Researcher: The target is a bacterial endonuclease, possibly just one domain of it, and the binder is a 72-residue minibinder.

Target sequence: MKEFIEKSNQAAAAYLNRRGYEIVEQPWEDDIDSPVSIVAQDEDALVFVSVAARRNSDSFPPEHVNQEELEGFAISWLKDNRDHADCAIRFDRIGLLLISPDRALIRHHVNAWGSCV

Starting binder sequence: MKIIVSLREKDGEIELAVAVVDDNGNELAVEYFKNGRLLYRLLKMIARRRGYKSLNSMPFEEQKKLILLLKQ

Folding the sequences together gives this model.
């Protein structure tokens, strides 16, 4: 379980890098249960990315997230990162479906803040 | 009672100002946080996500819960 989650978060970070994001921090490395797995910069936006993954399934992981946990993480992060340049703020969701040890399907929901109910 | 959130400049830096205001408009307490522009932007996004026009139009008890996250 722990190795699977770590591998999934690593794949999400690699995907974001391939899309041109700069990885700022990977909170999952210090707390695997962090509501935000990756903090990244996408041009003029600071992006808080939550990651979910499934294996041995034909459907992607559920998209729901605990909004209060996301809010708390982002507030705390900005408070602790006092010198970050002003920019837009965005929340993204990445869902991974592992179809083999080497292959994953990826759903990246840009600006998923507004799609959570 | 109400919480008023605003920005101020001090020594070239923009800070988030969080004031507790009584029903007569008197400031009972004020606290300042660094990284004011990004924090203010995030707090406004949260308020809009919850259906409010602004952070300052949010009910006091909801504002209080958010502001407590700044203090943790």

Where do they meet?

Modeller: The site comprises a target helix bearing Glu71, Ile75 and Leu78, the loop from Asn81 to Cys87, a strand with Ile89 and Phe91, and nearby Trp113. The binder lays its first helix across this surface, supported by the preceding loop and the end of its second helix. All structures and binding outcomes here are computed rather than measured.

Researcher: In the binder, is Leu42 to Phe with Arg49 to Met neutral for binding?

Modeller: No, it is predicted to be very detrimental. Phe42 occupies leucine's hydrophobic patch, while Met49 loses arginine's hydrogen bond to the target's Trp113 backbone. Binder Leu38 also loses contact with target Asp86 and Cys87. The larger ring may displace the helix, but either replacement could be responsible.

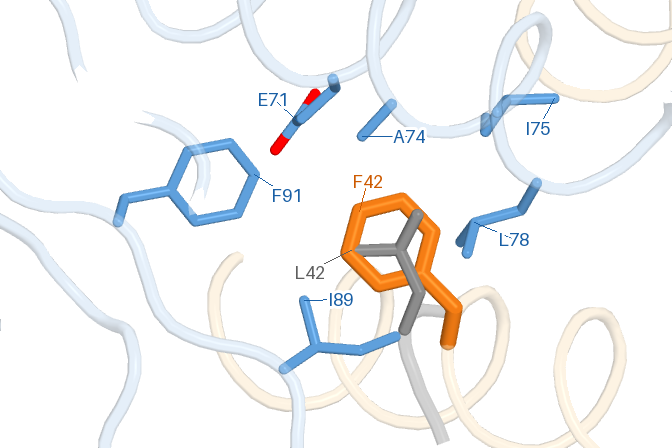
Leu42 to Phe near target Ile75, Leu78 and Phe91, with the old side chain gray, the new one orange and target residues blue. Each close-up shows one of several predicted models, with close polar atoms joined by dashes; some don't hold up in repeat predictions, and the text doesn't count them.

Researcher: Should I expect Leu38 to Asn with Arg41 to Lys to boost binding?

Modeller: Yes, a boost is predicted, and both are carried forward. Leu38 rests against the target loop, whereas Asn38 hydrogen-bonds to its backbone at His84, Ala85 and Cys87. Lys41 preserves arginine's salt bridge to target Asp86 and bond to Cys87. A small amide plausibly suits this exposed backbone, though its effect is not isolated.

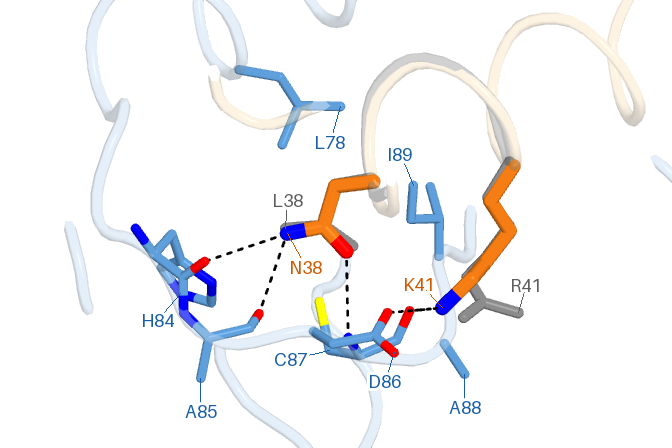
Leu38 to Asn and Arg41 to Lys beside target His84, Ala85, Asp86 and Cys87.

Researcher: Can you tell me whether Arg49 to His with Leu69 to Met damages the interface?

Modeller: Predicted binding holds, but without a gain neither is kept. His49 gives up the backbone bond to target Trp113, yet still touches that residue and reaches Gln67. On the second helix, Met69 meets target Ile75 as leucine does. That backbone bond therefore seems dispensable.

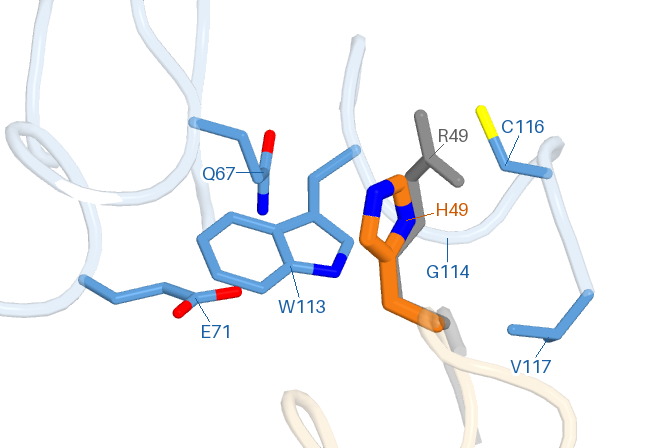
Arg49 to His near target Gln67 and Trp113.

Researcher: Does the variant with Leu42 to Phe and Arg49 to Val bind less well than the best design so far?

Modeller: Yes, far less well in the predictions. Phe42 extends to target Glu71 and Trp113, but binder Asn38 loses touch with target Leu78, and binder Lys41 with target Ile89. Val49 lacks the bond to Trp113. Crowding by the ring is plausible, although position 49 again changes alongside it.

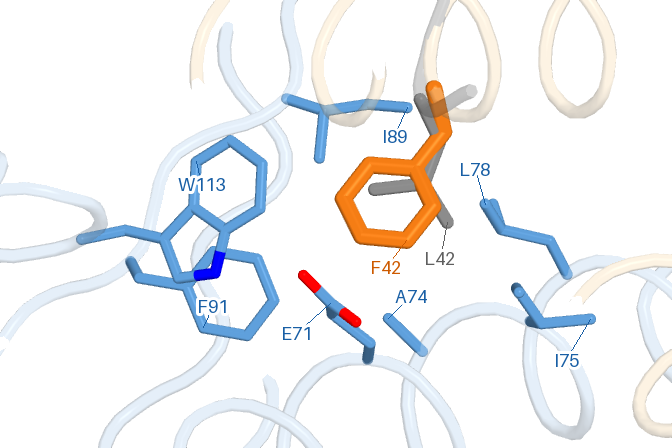
Leu42 to Phe among target Glu71, Ile75, Leu78, Phe91 and Trp113.

Researcher: With Arg49 to Met and Leu70 to Trp, is the binder stronger or weaker than the best design so far?

Modeller: Much weaker, as modelled. Met49 stays against target Trp113 without the hydrogen bond. Trp70, on the second helix, keeps leucine's contact with target Ile75 and adds Lys79. The bulky indole may fit poorly, or methionine may serve badly at 49.

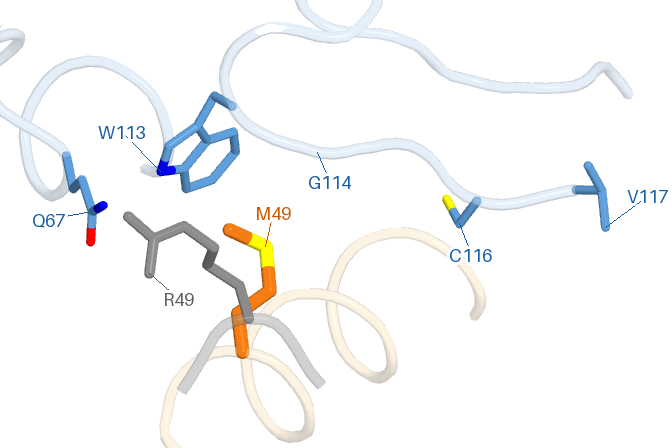
Arg49 to Met beside target Gln67, Trp113 and Gly114.

Researcher: Is Met45 to Ala with Arg49 to Asp a neutral change?

Modeller: No, it is computed to be detrimental. Ala45 loses methionine's contacts with target Ile89 and Trp113. Asp49 hydrogen-bonds to target Gln67 but leaves Trp113 and puts a negative charge near Glu71. Lost packing and repulsion could both contribute.

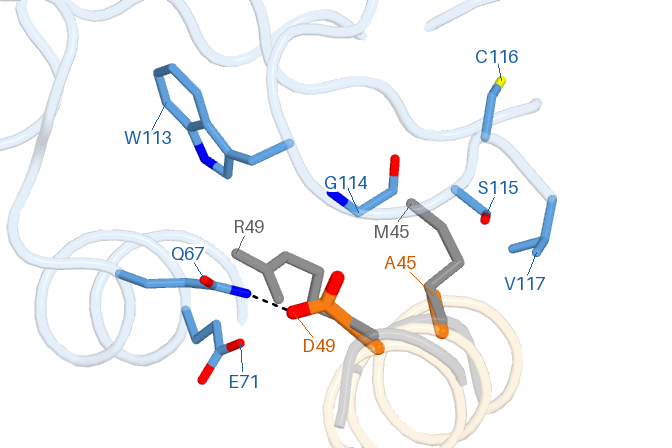
Met45 to Ala and Arg49 to Asp near target Gln67, Glu71 and Trp113.

Researcher: Should I expect a boost from Ile46 to Lys with Arg49 to Lys?

Modeller: No, expect a steep decline. Both lysines form salt bridges with target Glu71, but position 46 loses its hydrophobic contact with target Ile75, and position 49 its bond to Trp113. Binder Asn38 also loses its bond to target His84. The new charge pairs apparently cannot compensate.

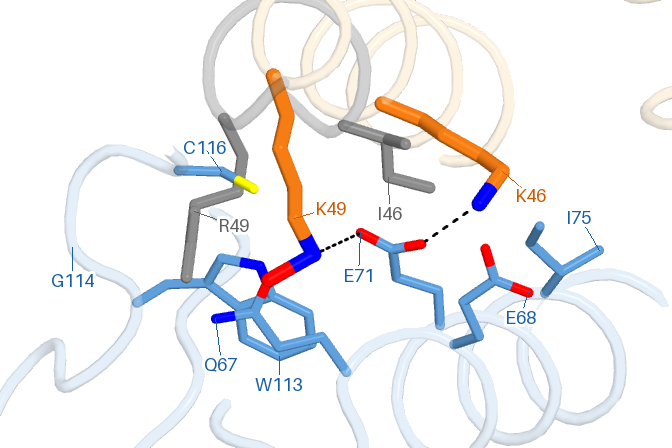
Ile46 to Lys and Arg49 to Lys near target Glu71, Ile75 and Trp113.

Researcher: Does Arg48 to Lys with Leu69 to Lys damage the interface?

Modeller: No, binding is expected to hold, though neither is adopted. Lys48 drops arginine's contact with target Val117. Lys69 still touches target Ile75 and adds a hydrogen bond to the Glu68 backbone. Its long carbon stem may stand in for leucine.

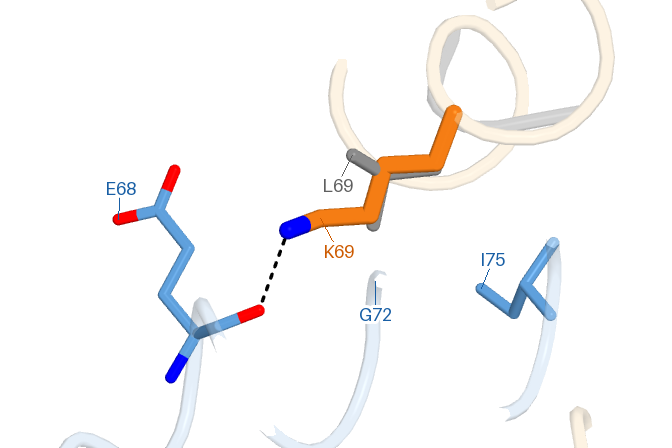
Leu69 to Lys beside target Glu68, Gly72 and Ile75.

Researcher: With Asn38 to Thr and Met45 to Lys, does the variant bind less well than the best design so far?

Modeller: No, about as well by prediction, so the design is unchanged. Thr38 keeps hydrogen bonds to the target's loop backbone and extends them to Asp86, suggesting that another small polar residue can serve here. Lys45 retains methionine's contact with target Trp113 but loses Ile89.

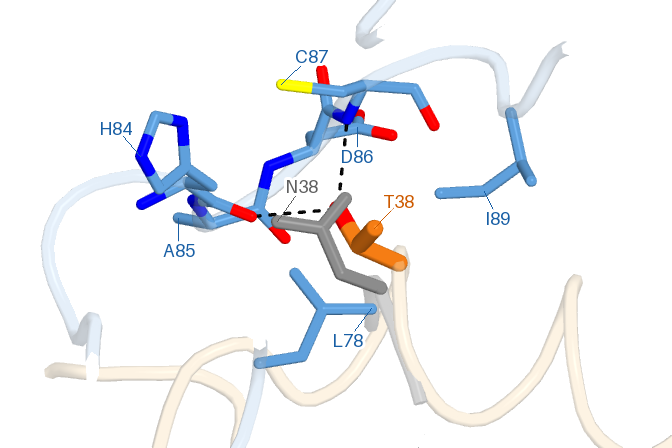
Asn38 to Thr against target His84, Ala85, Asp86 and Cys87.

Researcher: Which describes Leu70 to Ser with Gln72 to Ser: stronger than the best design so far, or weaker?

Modeller: Weaker, according to the predictions. Ser70 still meets target Ile75 but offers less nonpolar surface than leucine. At the binder's tip, Ser72 loses the hydrogen bond from its backbone to target Lys79. Binder Leu69 also leaves Ile75, suggesting that this end sits less snugly.

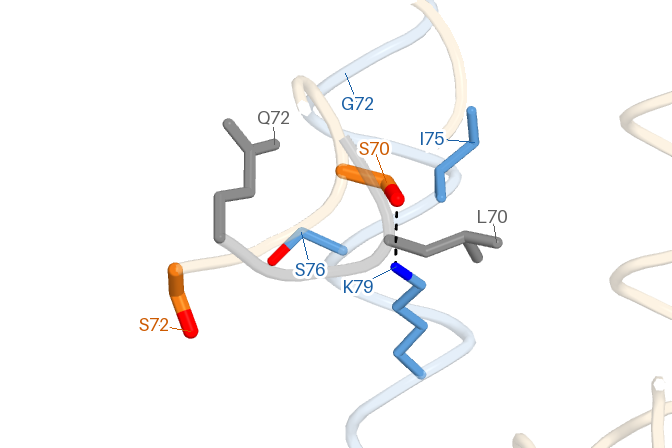
Leu70 to Ser and Gln72 to Ser near target Ile75 and Lys79, with the old binder overlaid on the new pose.

Researcher: Is Leu39 to Phe with Leu42 to Ile neutral as far as binding goes?

Modeller: No, the predicted loss is large. Both original leucines lie against target Ile75 and Leu78, with Leu42 also reaching Ala74, Ile89 and Phe91. The variant cannot be placed reliably, so its contacts are unknown. Side-chain shape may matter here, since both replacements remain hydrophobic.

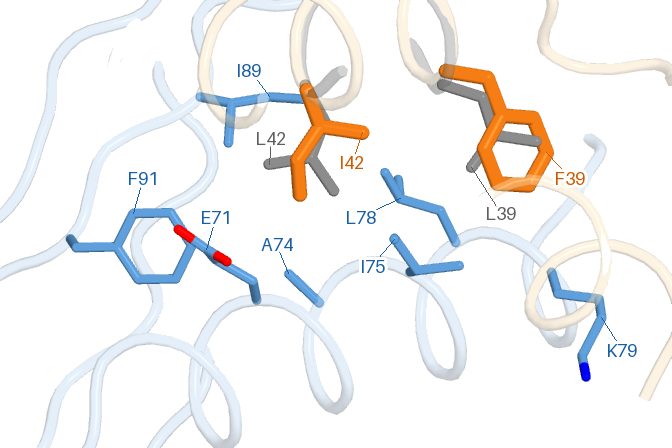
Leu39 to Phe and Leu42 to Ile with target Ile75, Leu78 and Phe91.

Researcher: Should Asn35 to Asp with Arg48 to Lys boost binding?

Modeller: No, expect a decline. Asn35, in the binder's loop, hydrogen-bonds to the backbone of target Leu78 and Asn81. Asp35 loses those bonds, presumably because its carboxylate cannot donate them. Lys48 again loses target Val117, but it also appears in a neutral variant, making Asp35 the likelier cause.

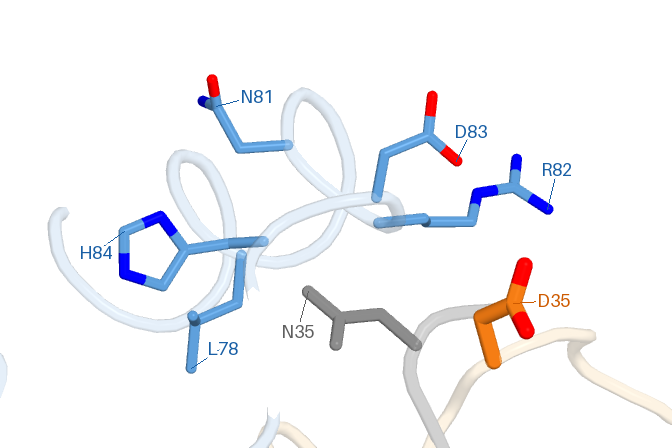
Asn35 to Asp beside target Leu78, Asn81 and Arg82.

Researcher: Can you tell me whether Arg49 to Val with Arg50 to Tyr harms the interface?

Modeller: Yes, predicted binding suffers greatly. The replacements remove the arginine that bonds to target Trp113 and the one that pairs with Glu71. No dependable pose emerges, so blaming the lost positive charge near that glutamate is only an inference.

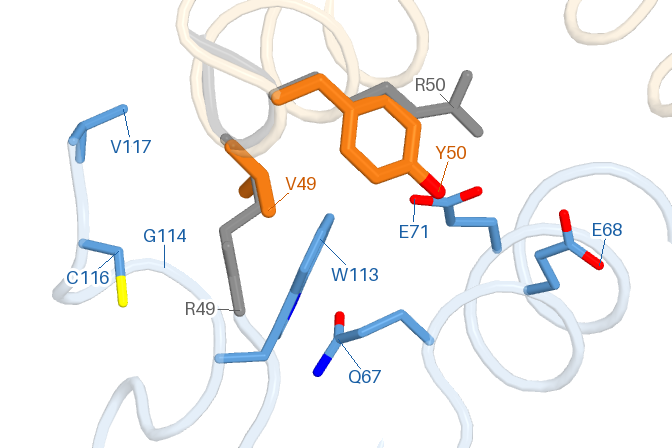
Arg49 to Val and Arg50 to Tyr near target Glu71 and Trp113, with the variant overlaid on the earlier design's pose.

Researcher: Does the variant with Leu43 to Phe and Lys44 to Glu bind less well than the best design so far?

Modeller: No, it is predicted to bind better, and both are carried forward. Phe43, on the first helix, touches target Ile75 just as leucine does, and position 44 has no lasting target contact before or after. The ring may cover Ile75 more fully, but the contacts do not explain the gain.

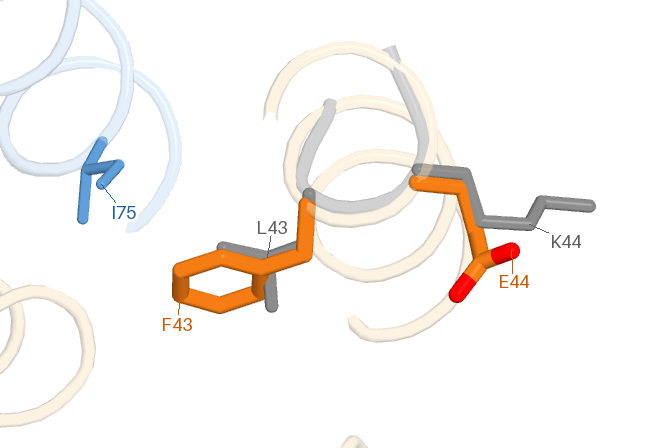
Leu43 to Phe and Lys44 to Glu with target Ile75.

Researcher: Does Asn38 to Gln with Phe43 to Leu give a stronger or weaker binder than the best design so far?

Modeller: A weaker one, as computed. The longer Gln38 keeps backbone bonds to target His84 and Cys87 but loses the one to Ala85. Leu43 still touches target Ile75. Either the added length or the partial reversal of the previous gain could account for this.

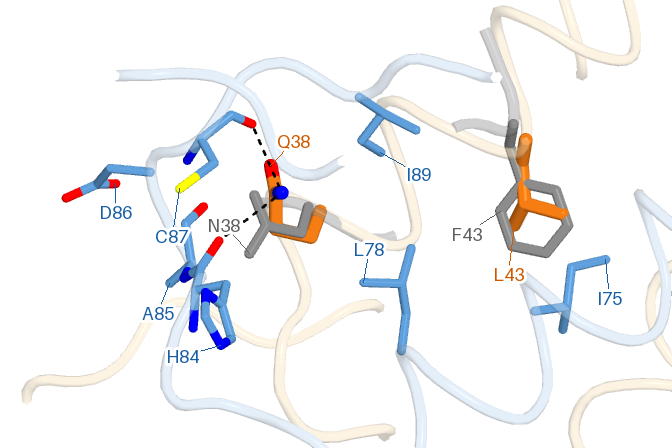
Asn38 to Gln and Phe43 to Leu near target Ile75, His84, Ala85 and Cys87.

Researcher: Is Asn35 to Gly with Leu69 to Lys neutral?

Modeller: No, it is modelled as detrimental. Gly35 loses the bonds to target Leu78 and Asn81 and only grazes Arg82. Lys69 keeps target Ile75 and adds Gly72. Since Lys69 is tolerated in an earlier variant, the missing amide at 35 is the likelier explanation.

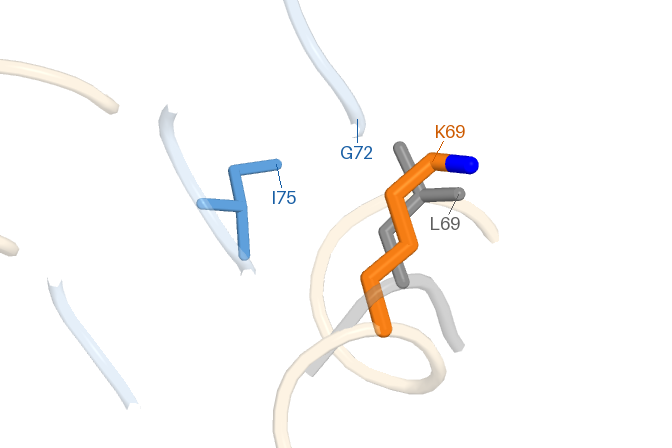
Leu69 to Lys beside target Gly72 and Ile75.

Researcher: Should I expect Asn35 to Phe with Asn38 to Glu to improve binding?

Modeller: No, expect a large decline. Phe35 leans on the target loop without asparagine's hydrogen bonds. Glu38 bonds to the backbone of target Asp86 and Cys87, but loses His84 and Ala85 and brings its charge near Asp86. Lost bonds and repulsion may both count.

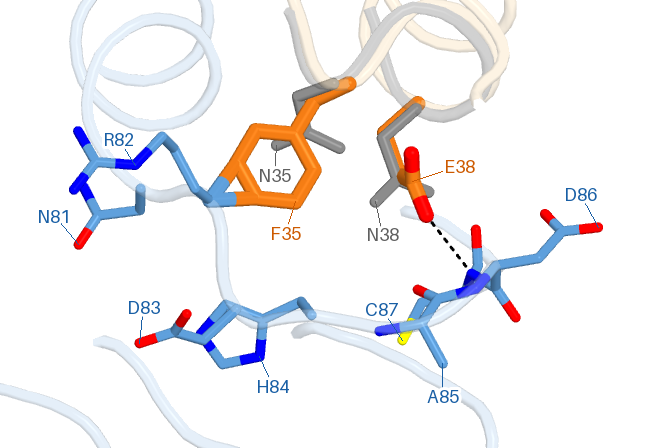
Asn35 to Phe and Asn38 to Glu along target Asn81 through Cys87.

Researcher: Would Lys41 to Met with Arg49 to Gln damage the interface?

Modeller: Yes, binding is predicted to suffer. Met41 loses the salt bridge to target Asp86 and the bond to Cys87, although binder Arg37 now pairs with Asp86. Gln49 stays against target Trp113 but lacks the bond to Gln67 that Arg49 makes in the best design so far. Either loss could matter.

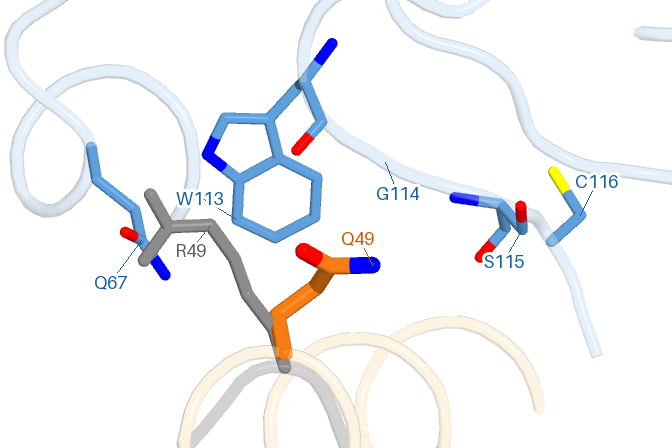
Arg49 to Gln near target Gln67, Trp113 and Gly114.

Researcher: With Arg49 to Lys and Arg50 to Leu, does the variant bind less well than the best design so far?

Modeller: Yes, far less well by prediction. Lys49 bonds to target Gln67 and Trp113 and pairs with Glu71, but Leu50 loses arginine's salt bridge to Glu71 and finds no stable partner. Binder Ile46 also leaves target Ile75. A neighbouring charge apparently cannot substitute for Arg50.

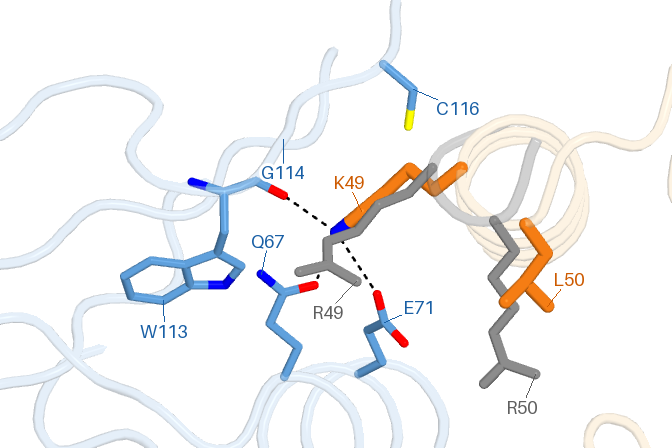
Arg49 to Lys and Arg50 to Leu near target Gln67, Glu71 and Trp113.

Researcher: Which design is best overall?

Modeller: The one combining Leu38 to Asn, Arg41 to Lys, Leu43 to Phe and Lys44 to Glu. It is predicted to bind far better than the starting design, with a confidently modelled interface.

Final sequence: MKIIVSLREKDGEIELAVAVVDDNGNELAVEYFKNGRNLYKLFEMIARRRGYKSLNSMPFEEQKKLILLLKQ

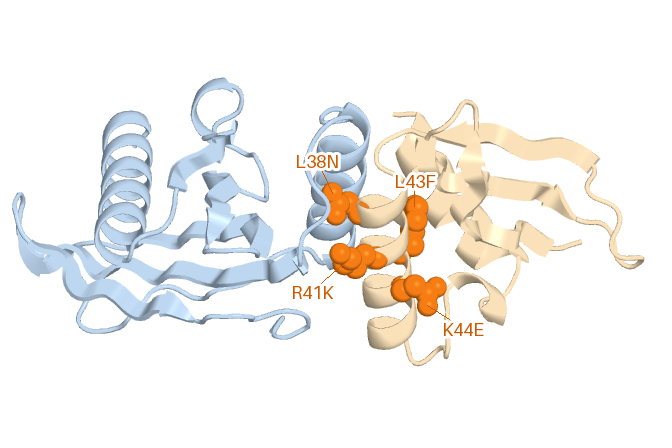
The whole final complex, with the target pale blue, the binder pale orange and side chains that differ from the start as orange spheres.

Researcher: What does this target want from a binder?

Modeller: Because replacements come in pairs, individual preferences are inferred. Along the target loop, the predictions favor compact hydrogen-bond donors: Asn at binder position 35 and Asn or Thr at 38, with Lys41 supplying a positive charge opposite target Asp86.

In the centre, they favor hydrophobic cover for target Ile75, Leu78, Ile89 and Phe91, provided by binder Leu39, Leu42, Phe43, Ile46 and Leu70. Further along, they favor binder Arg50 paired with target Glu71, and Arg or perhaps His at 49 against target Trp113. Binder positions 45, 48 and 69 appear more forgiving, each accepting lysine.

The predictions disfavor acidic residues facing target Asp86 or Glu71, loss of the amide at 35, and removal of the charge at 41 or 50. They also argue against Phe or Ile at 42, Lys at 46, and Ser or Trp at 70, even where such a replacement makes new contacts.